The starting design is a 124-residue nanobody, modelled against a phosphoesterase with all three of its CDR loops in contact. Every structure here, and every gain, loss or tie, is a computational estimate rather than a measurement.

The target: MAEFFFTADQHFAHESIITYCDRPFANAQEMDEMLILKHNEVVGQYDRVVHAGDFTFNDKEYAARIIKRLNGIHTFLRGNHDRWLHRNHPTQWSKTFDKQHLVVCHYAMRVWNRSHFNSWQLYGHSHGRLPPEGKQWDVGVDNNNYYPVSFEQVKKIMAGRPDNFNYVYRPDFKNWVLGEK

The starting nanobody, numbered sequentially: QVQLQESGGGLVQAGGSLKLSCTASGLTSNLFAMGWFRQIARKKREFVASIDLLTDETNYLDSVKGRFIISRDDAKNTLYLQMNSLKPEDTAVYYCAASELYGNTKPEELYNYWGQGTQVTVSS

The predicted pose of the binder on its target:
Amino acid sequence: MAEFFFTADQHFAHESIITYCDRPFANAQEMDEMLILKHNEVVGQYDRVVHAGDFTFNDKEYAARIIKRLNGIHTFLRGNHDRWLHRNHPTQWSKTFDKQHLVVCHYAMRVWNRSHFNSWQLYGHSHGRLPPEGKQWDVGVDNNNYYPVSFEQVKKIMAGRPDNFNYVYRPDFKNWVLGEK
Amino acid sequence: QVQLQESGGGLVQAGGSLKLSCTASGLTSNLFAMGWFRQIARKKREFVASIDLLTDETNYLDSVKGRFIISRDDAKNTLYLQMNSLKPEDTAVYYCAASELYGNTKPEELYNYWGQGTQVTVSS
């Protein structure tokens, strides 16, 4: 059965990201090989992968060579540095899984579509340095042991996350917004 | 949104040639693949040819290799299928397809935009 996976911020071929993010790799070649290996350990060839941006700074020919080594059927969102994608390439993606709405964007958002009905938001860009708020999760490789995150894992994560601050059906919503008397 | 419109179908004698066209309109800059599928009467739709829009790499159904040539004109947002040495078994409705997803271009599940189809009939 095909599964959905979410990932971001691989920065393929980006030597400086290793130092910037304290990645445990000697160089970009070793990093790229390990990212591919970890991806293919969990993603099957028919699974769906949604990338929340910053796949590579390199050109489209390089991106294609890497993508062909990655299992799955890929949806790409444009991050800050994906010049291999057209400037008009989508920056957000959403889907409802069995009545649960999910929004994916390169950035952590303060408010997102249906967040007041406790929809989930997956983001990247932050390299594990920005804590999630409410039903959010950083799916970047730096925050997830360099693995893509399955939808089953996302469900478990969100079950442990607090409600969105603007969730209209939470028991204390009115007190939270208005404060105490 | 992407909209696809096929043209160029018709009746041709065995051994003849046809060139199909597919004009894409709308948000075409997001596409990673385009291809041709065909449906022979009372059978499942089958893959014919595809092109990877990122690398220009092409794929063909084994039975059409060497006879069919897929190509595109970026300026016109048009995909072509040159069909040579046509056989009666090539008779089908031919569909243009496109995808915003990147993956194996042979399965029809990759493609999320479809044209209405154009009939190709090869008489013996």
């Amino acid at each position: 059965m095909a599964e959905f996976f979410f990932t971001a911020d691989q920065h393929f071929a980006h030597e400086s990201i290793i130092t910037y993010c304290d990645r445990p790799f000697a160089n970009a070649q070793e990093m790229d090989e390990m990212l591919i290996l970890k991806h293919n350990e969990v993603v099957g060839q028919y699974d769906r992968v949604v990338h929340a941006g910053d796949f590579t700074f390199n050109d489209k020919e390089y991106a294609a060579r890497i993508i062909k080594r990655l299992n799955g059927i890929h949806t790409f969102l444009r991050g800050n540095h994906d010049r291999w994608l057209h400037r008009n390439h989508p920056t957000q993606w959403s889907k409802t899984f069995d009545k649960q709405h999910l929004v994916v964007c390169h950035y952590a958002m303060r408010v997102w579509n249906r967040s007041h009905f406790n929809s989930w938001q997956l983001y990247g860009h932050s390299h594990g340095r920005l804590p999630p708020e409410g039903k959010q999760w950083d799916v970047g490789v730096d925050n997830n042991n360099y693995y893509p995150v399955s939808f089953e894992q996302v469900k478990k994560i969100m079950a442990g996350r607090p409600d969105n601050f603007n969730y209209v059906y939470r028991p204390d919503f009115k007190n939270w917004v208005l404060g105490e008397k | 949104q992407v909209q696809l419109q096929e043209s160029g179908g018709g009746l041709v004698q065995a051994g003849g040639s046809l060139k199909l066209s597919c004009t894409a309109s709308g948000l075409t800059s997001n596409l990673f693949a385009m291809g041709w599928f065909r449906q022979i009467a009372r059978k499942k739709r089958e893959f014919v040819a595809s092109i990877d829009l990122l690398t220009d790499e092409t794929n063909y159904l084994d039975s059409v290799k060497g006879r069919f040539i897929i190509s595109r004109d970026d300026a016109k947002n048009t995909l072509y299928l040159q069909m040579n040495s046509l056989k009666p078994e090539d008779t089908a409705v031919y569909y243009c397809a496109a995808s915003e997803l990147y993956g194996n271009t042979k399965p029809e599940e990759l493609y999320n935009y479809w044209g209405q189809g154009t009939q190709v009939t090869v008489s013996s």

In CDR1, Ser29, Asn30 and Phe32 lie against the target's loop around His86 and His89, and Phe32 also reaches Phe76 and Trp84. From CDR2, Leu54 and Glu57 meet the target helix carrying Lys60, Ala64 and Lys68. From CDR3, Leu101 and Tyr102 sit along the target strand containing Ile73 and His74. Each step makes replacements in the template, the best design so far.

The first step pairs S29V with E57F. Ser29 rests on the target's His86, and Glu57 forms a salt bridge with Lys68. Is this variant a stronger predicted binder? No, it is far weaker, and no reliable pose emerges. Phenylalanine cannot pair with lysine's charge, a plausible cause, though the valine may also contribute.

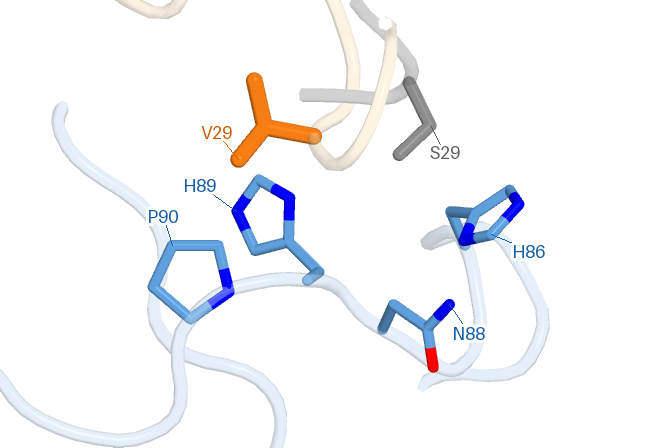
S29V near the target's His86 and His89, with the old side chain gray, the new one orange and target residues blue. Only one of the repeated predictions is pictured each time, with dashes for its possible hydrogen bonds; the description keeps to bonds found in a majority of the models.

Next come L101N and Y102F. Leu101 touches the target's Arg48 and Ile73, while Tyr102 lies on Ile67 and bonds backbone to backbone with His74. Is the pair predicted to be better? Yes, and it becomes the template. Asn101 keeps Ile73 and hydrogen-bonds to Thr75, and Phe102 adds Phe76 and Trp84. The binder's Pro107 and Glu109 now reach the target's Tyr46, while CDR1 loses some contacts. A better-seated CDR3 may explain the gain, but neither replacement can claim it alone.

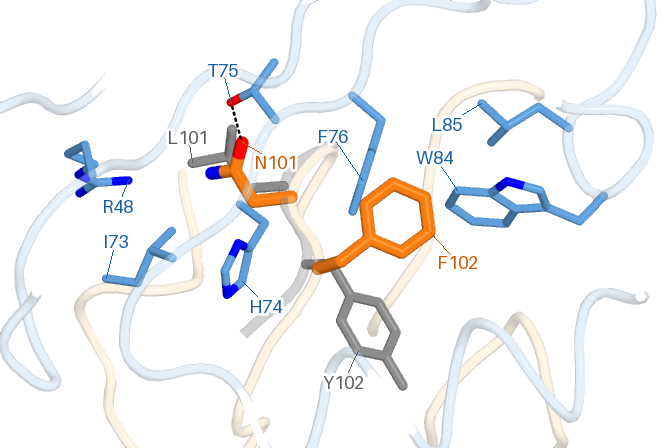
L101N and Y102F with the target's Ile73, Thr75, Phe76 and Trp84.

Phe32 now leans on the target's His89. Should F32L bind worse than the template? Yes, far worse by prediction. Leucine hardly reaches His89, and the binder's Leu54 loses the target's Ala64. The broad aromatic ring probably spans a gap that leucine cannot.

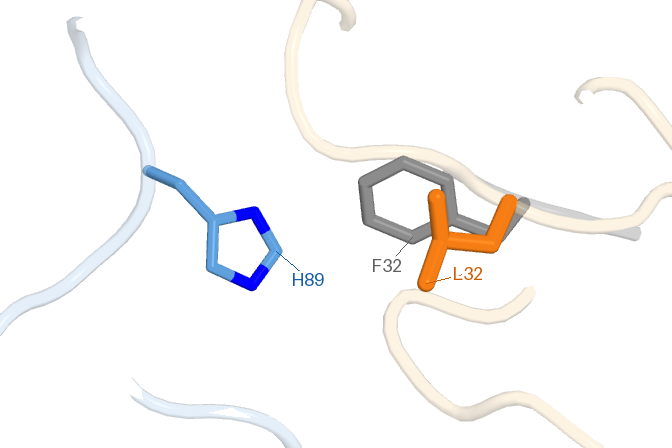
F32L beside the target's His89.

Leu54 nestles among the target's Lys60, Ala64 and Trp84. Does L54E strengthen predicted binding? No, it weakens it greatly. Glutamate forms a salt bridge with Lys60 but gives up Ala64 and Trp84. An exposed charge pair seems poor compensation for hydrophobic packing.

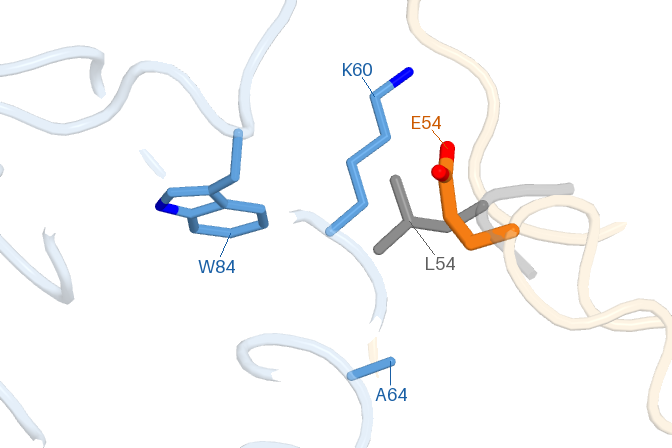
L54E with the target's Lys60, Ala64 and Trp84.

Gly103 just grazes the target's Ile67, Gly72 and His74. Is G103L predicted to be the better binder? No, it is much worse, and the model cannot place it with confidence. There may be no room for a side chain, or the loop may need glycine's backbone freedom.

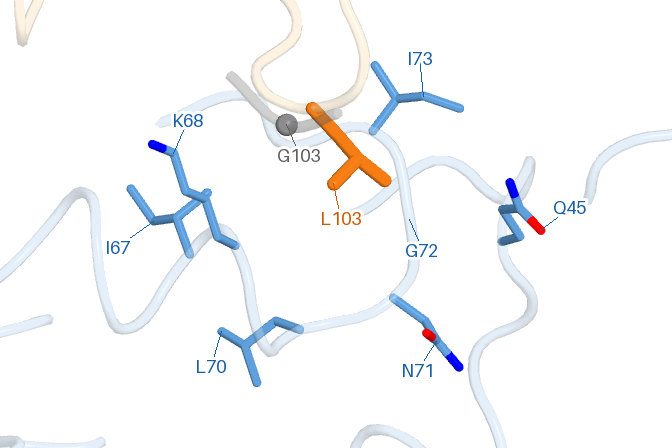
G103L near the target's Ile67, Gly72 and Ile73.

Pro107 sits against the target's Tyr46. Should we expect P107I to bind worse? No, it is predicted to bind better, and it becomes the template. Isoleucine keeps Tyr46 and adds Ile73, although the binder's Leu54 slips off Ala64. The branched side chain likely covers this hydrophobic patch more fully than proline's compact ring.

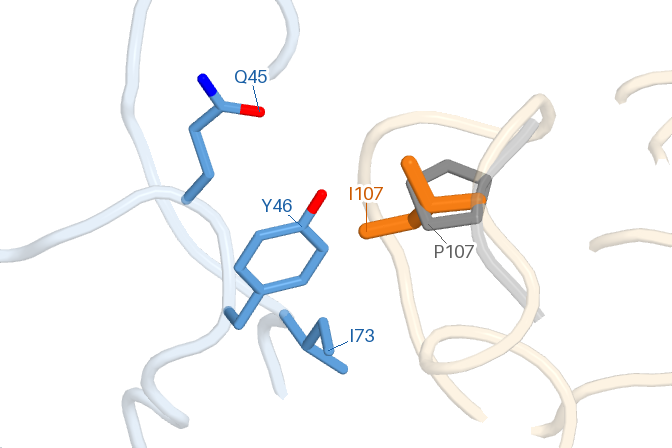
P107I with the target's Tyr46 and Ile73.

The next step combines I107L and E109T. Ile107 contacts the target's Tyr46 and Ile73, and Glu109 touches Tyr46 and makes a backbone hydrogen bond to Arg48. Is the modelled binding stronger? No, it is far weaker. The hydrogen bond survives, but Leu107 loses Ile73 and Thr109 loses Tyr46. Thinner coverage of the patch is a likely cause, though the two effects cannot be separated.

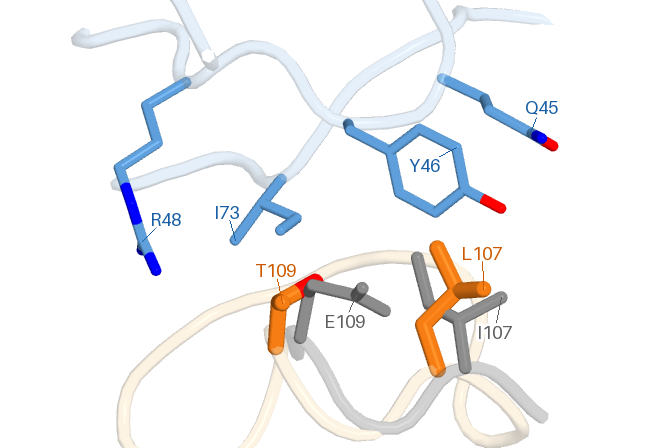
I107L and E109T near the target's Tyr46, Arg48 and Ile73.

E109M changes only that glutamate, with its contacts to the target's Tyr46 and Arg48. Is it predicted to do better? No, worse. Methionine keeps both interactions and adds Ile73, so contacts do not explain the drop. Perhaps a negative charge helps near Arg48 even without a salt bridge.

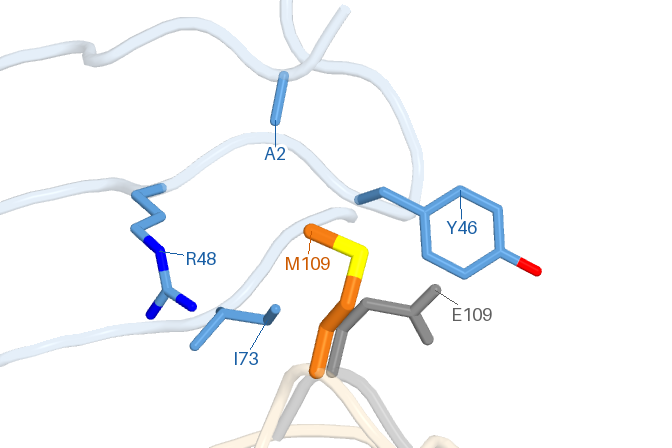
E109M with the target's Tyr46, Arg48 and Ile73.

Now I107M, E109Y and L110F arrive together. Ile107 and Glu109 share the target's Tyr46, Glu109 bonds to Arg48, and Ile107 and Leu110 both touch Ile73. Should this variant bind worse? Yes, the prediction is far worse. Tyr109 covers Tyr46 and Ile73 and hydrogen-bonds to the Gln45 backbone, and Phe110 keeps Ile73. But Met107 merely brushes Gln45, and the Arg48 bond is gone. The bulkier residues may crowd one another.

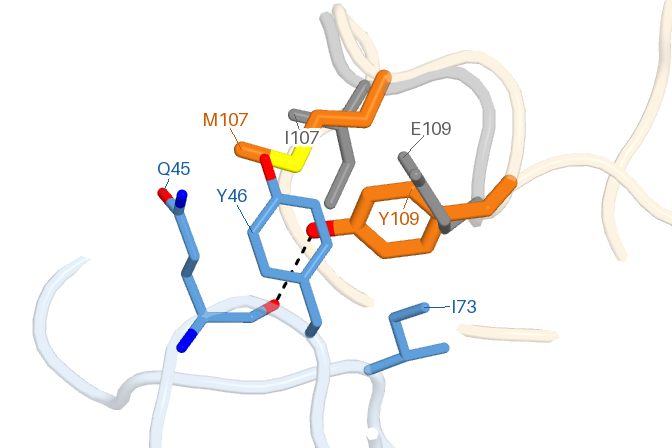
I107M and E109Y near the target's Gln45, Tyr46 and Ile73.

Asn101 touches the target's Ile73 and hydrogen-bonds to Thr75. Is N101D a stronger predicted binder? No, it is about the same, so the template stays. Aspartate keeps those contacts, lies closer along the strand and adds a salt bridge with Arg48, while the binder's Leu110 loses Ile73. The cost of stripping water from a charge may cancel the benefit.

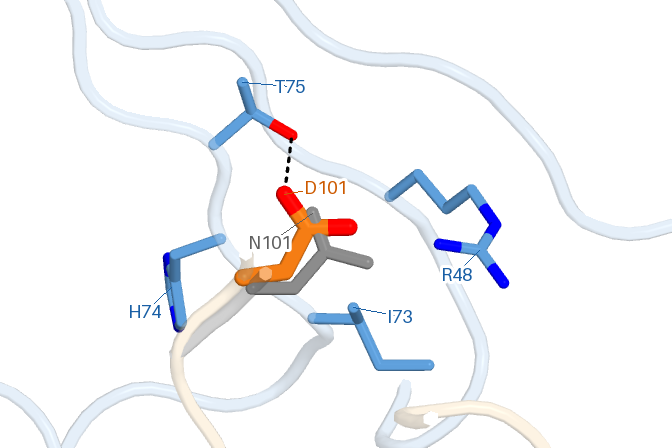
N101D with the target's Arg48, Ile73, His74 and Thr75.

Thr28, in CDR1, has no lasting contact with the target. Is T28I predicted to be better? No, it is comparable and is not kept. Isoleucine finds no partner either, which probably explains the tie.

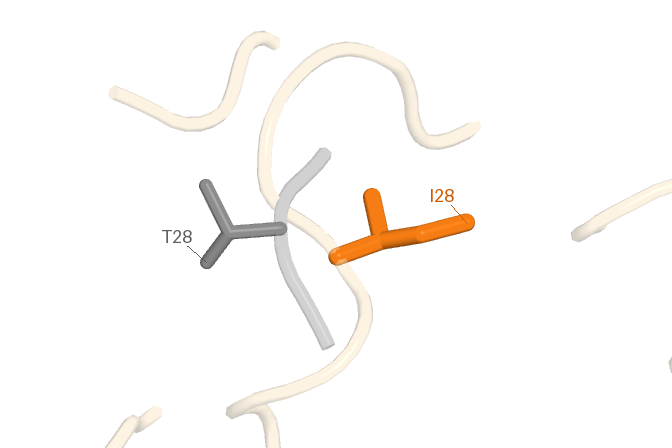
T28I, with no target residue close enough to draw.

Another step pairs D56G with F102Y. Asp56 makes no stable contact, while Phe102 lies against the target's Ile67, Phe76 and Trp84. Should predicted binding suffer? No, it stays about level, and the template is unchanged. Gly56 remains out of contact. Tyr102 keeps Ile67 and the His74 backbone bond but trades Phe76 and Trp84 for Ala64, and the binder's Phe32 picks up Trp84 and Leu85. This looks like an even exchange of packing.

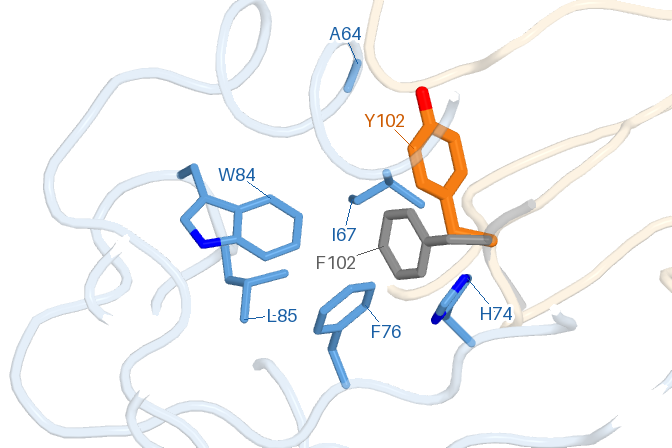
F102Y among the target's Ala64, Ile67, Phe76 and Trp84.

F102Y is then tried with E100S and T105L. Phe102 has the same target partners as before, and neither Glu100 nor Thr105 has a regular one. Does the model find a stronger binder? Yes, and all three replacements enter the template. Tyr102 and Phe32 rearrange as in the previous step, and the binder's Ser29 regains the target's His86. Ser100 and Leu105 make no persistent contact, so the interface hardly explains the gain. They may help shape CDR3, but neither is tested alone.

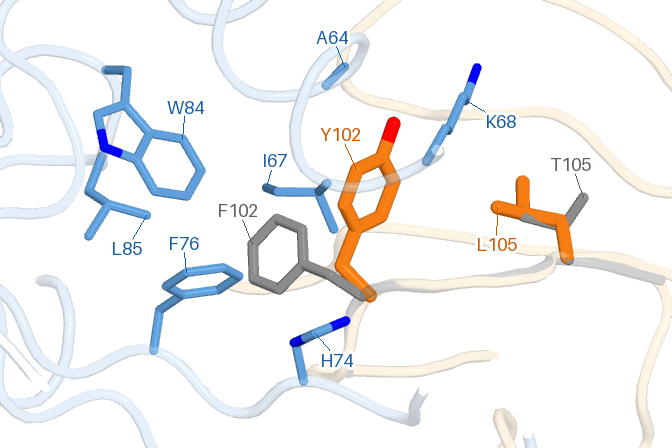
F102Y and T105L, with the target's Ala64, Ile67, His74 and Trp84.

Next are D52E, Y102Q and L110G. Asp52 forms a salt bridge with the target's Lys68, Tyr102 contacts Ala64, Ile67 and His74, and Leu110 skims Ile73. Is this variant predicted to be better? No, it is far worse, with no dependable pose. Losing the ring at 102 is a suspect, but the longer acid or the glycine could also be responsible.

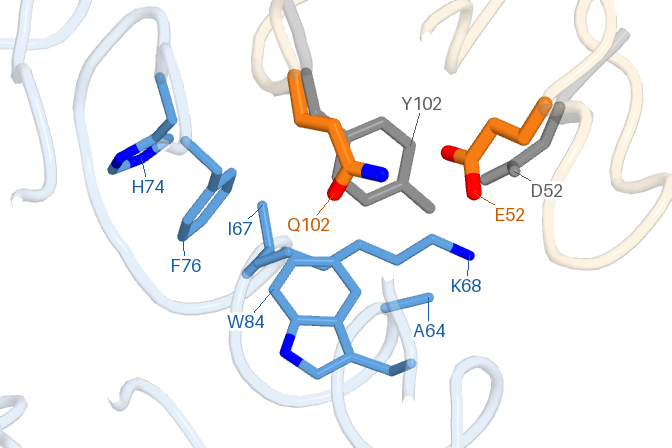
D52E and Y102Q near the target's Ala64, Ile67 and Lys68.

F32L is now paired with L54R. Phe32 contacts the target's Trp84, Leu85 and His89, and Leu54 contacts Lys60, Ala64 and Trp84. Should we expect weaker binding? Yes, far weaker by prediction. Leu32 loses hold, Arg54 only brushes Ala64, and the binder's Asp52 loses its salt bridge. Tyr102 shifts onto Phe76 and Trp84, evidently without making up the difference. As in the earlier single replacements, these positions seem to need a ring and a hydrophobic side chain, respectively.

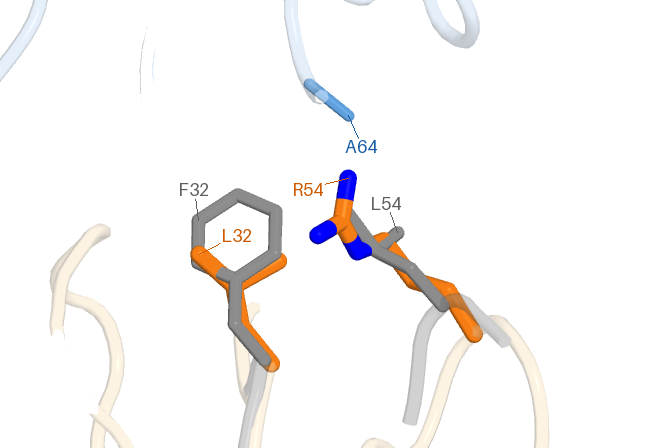
F32L and L54R near the target's Ala64, with the old binder laid onto the new pose.

The best design overall carries E100S, L101N, T105L and P107I, with tyrosine restored at 102. It is predicted to bind far better than the start, and its modelled interface is confident.

Its sequence: QVQLQESGGGLVQAGGSLKLSCTASGLTSNLFAMGWFRQIARKKREFVASIDLLTDETNYLDSVKGRFIISRDDAKNTLYLQMNSLKPEDTAVYYCAASSNYGNLKIEELYNYWGQGTQVTVSS

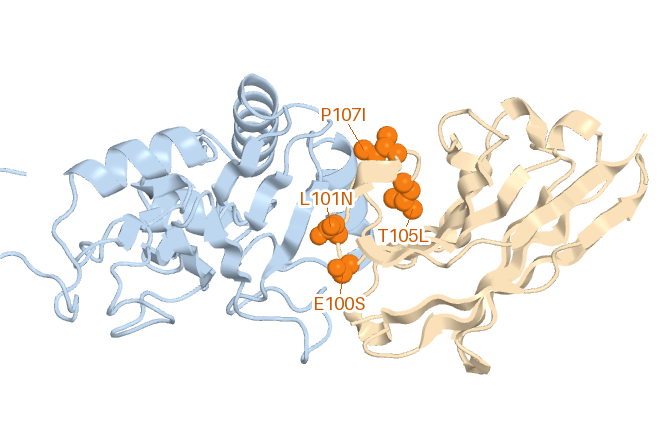
The final complex, with the target pale blue, the binder pale orange and side chains that differ from the start as orange spheres.

For this target, the predictions favor hydrophobic packing framed by a few polar contacts. The binder does best with Phe32 against the target's Trp84, Leu85 and His89, Leu54 against Ala64 and Trp84, and Ile107 across Tyr46 and Ile73. Position 102 suits an aromatic ring on Ile67, its backbone bonded to His74, and position 101 suits asparagine or aspartate bonded to Thr75. Glu109 is favored near the target's Arg48, as are Asp52 and Glu57 at Lys68, though those two are only changed alongside other residues. The predictions argue against leucine at 32, a charge at 54, bulk at Gly103, and trusting an added salt bridge or contact to improve binding by itself.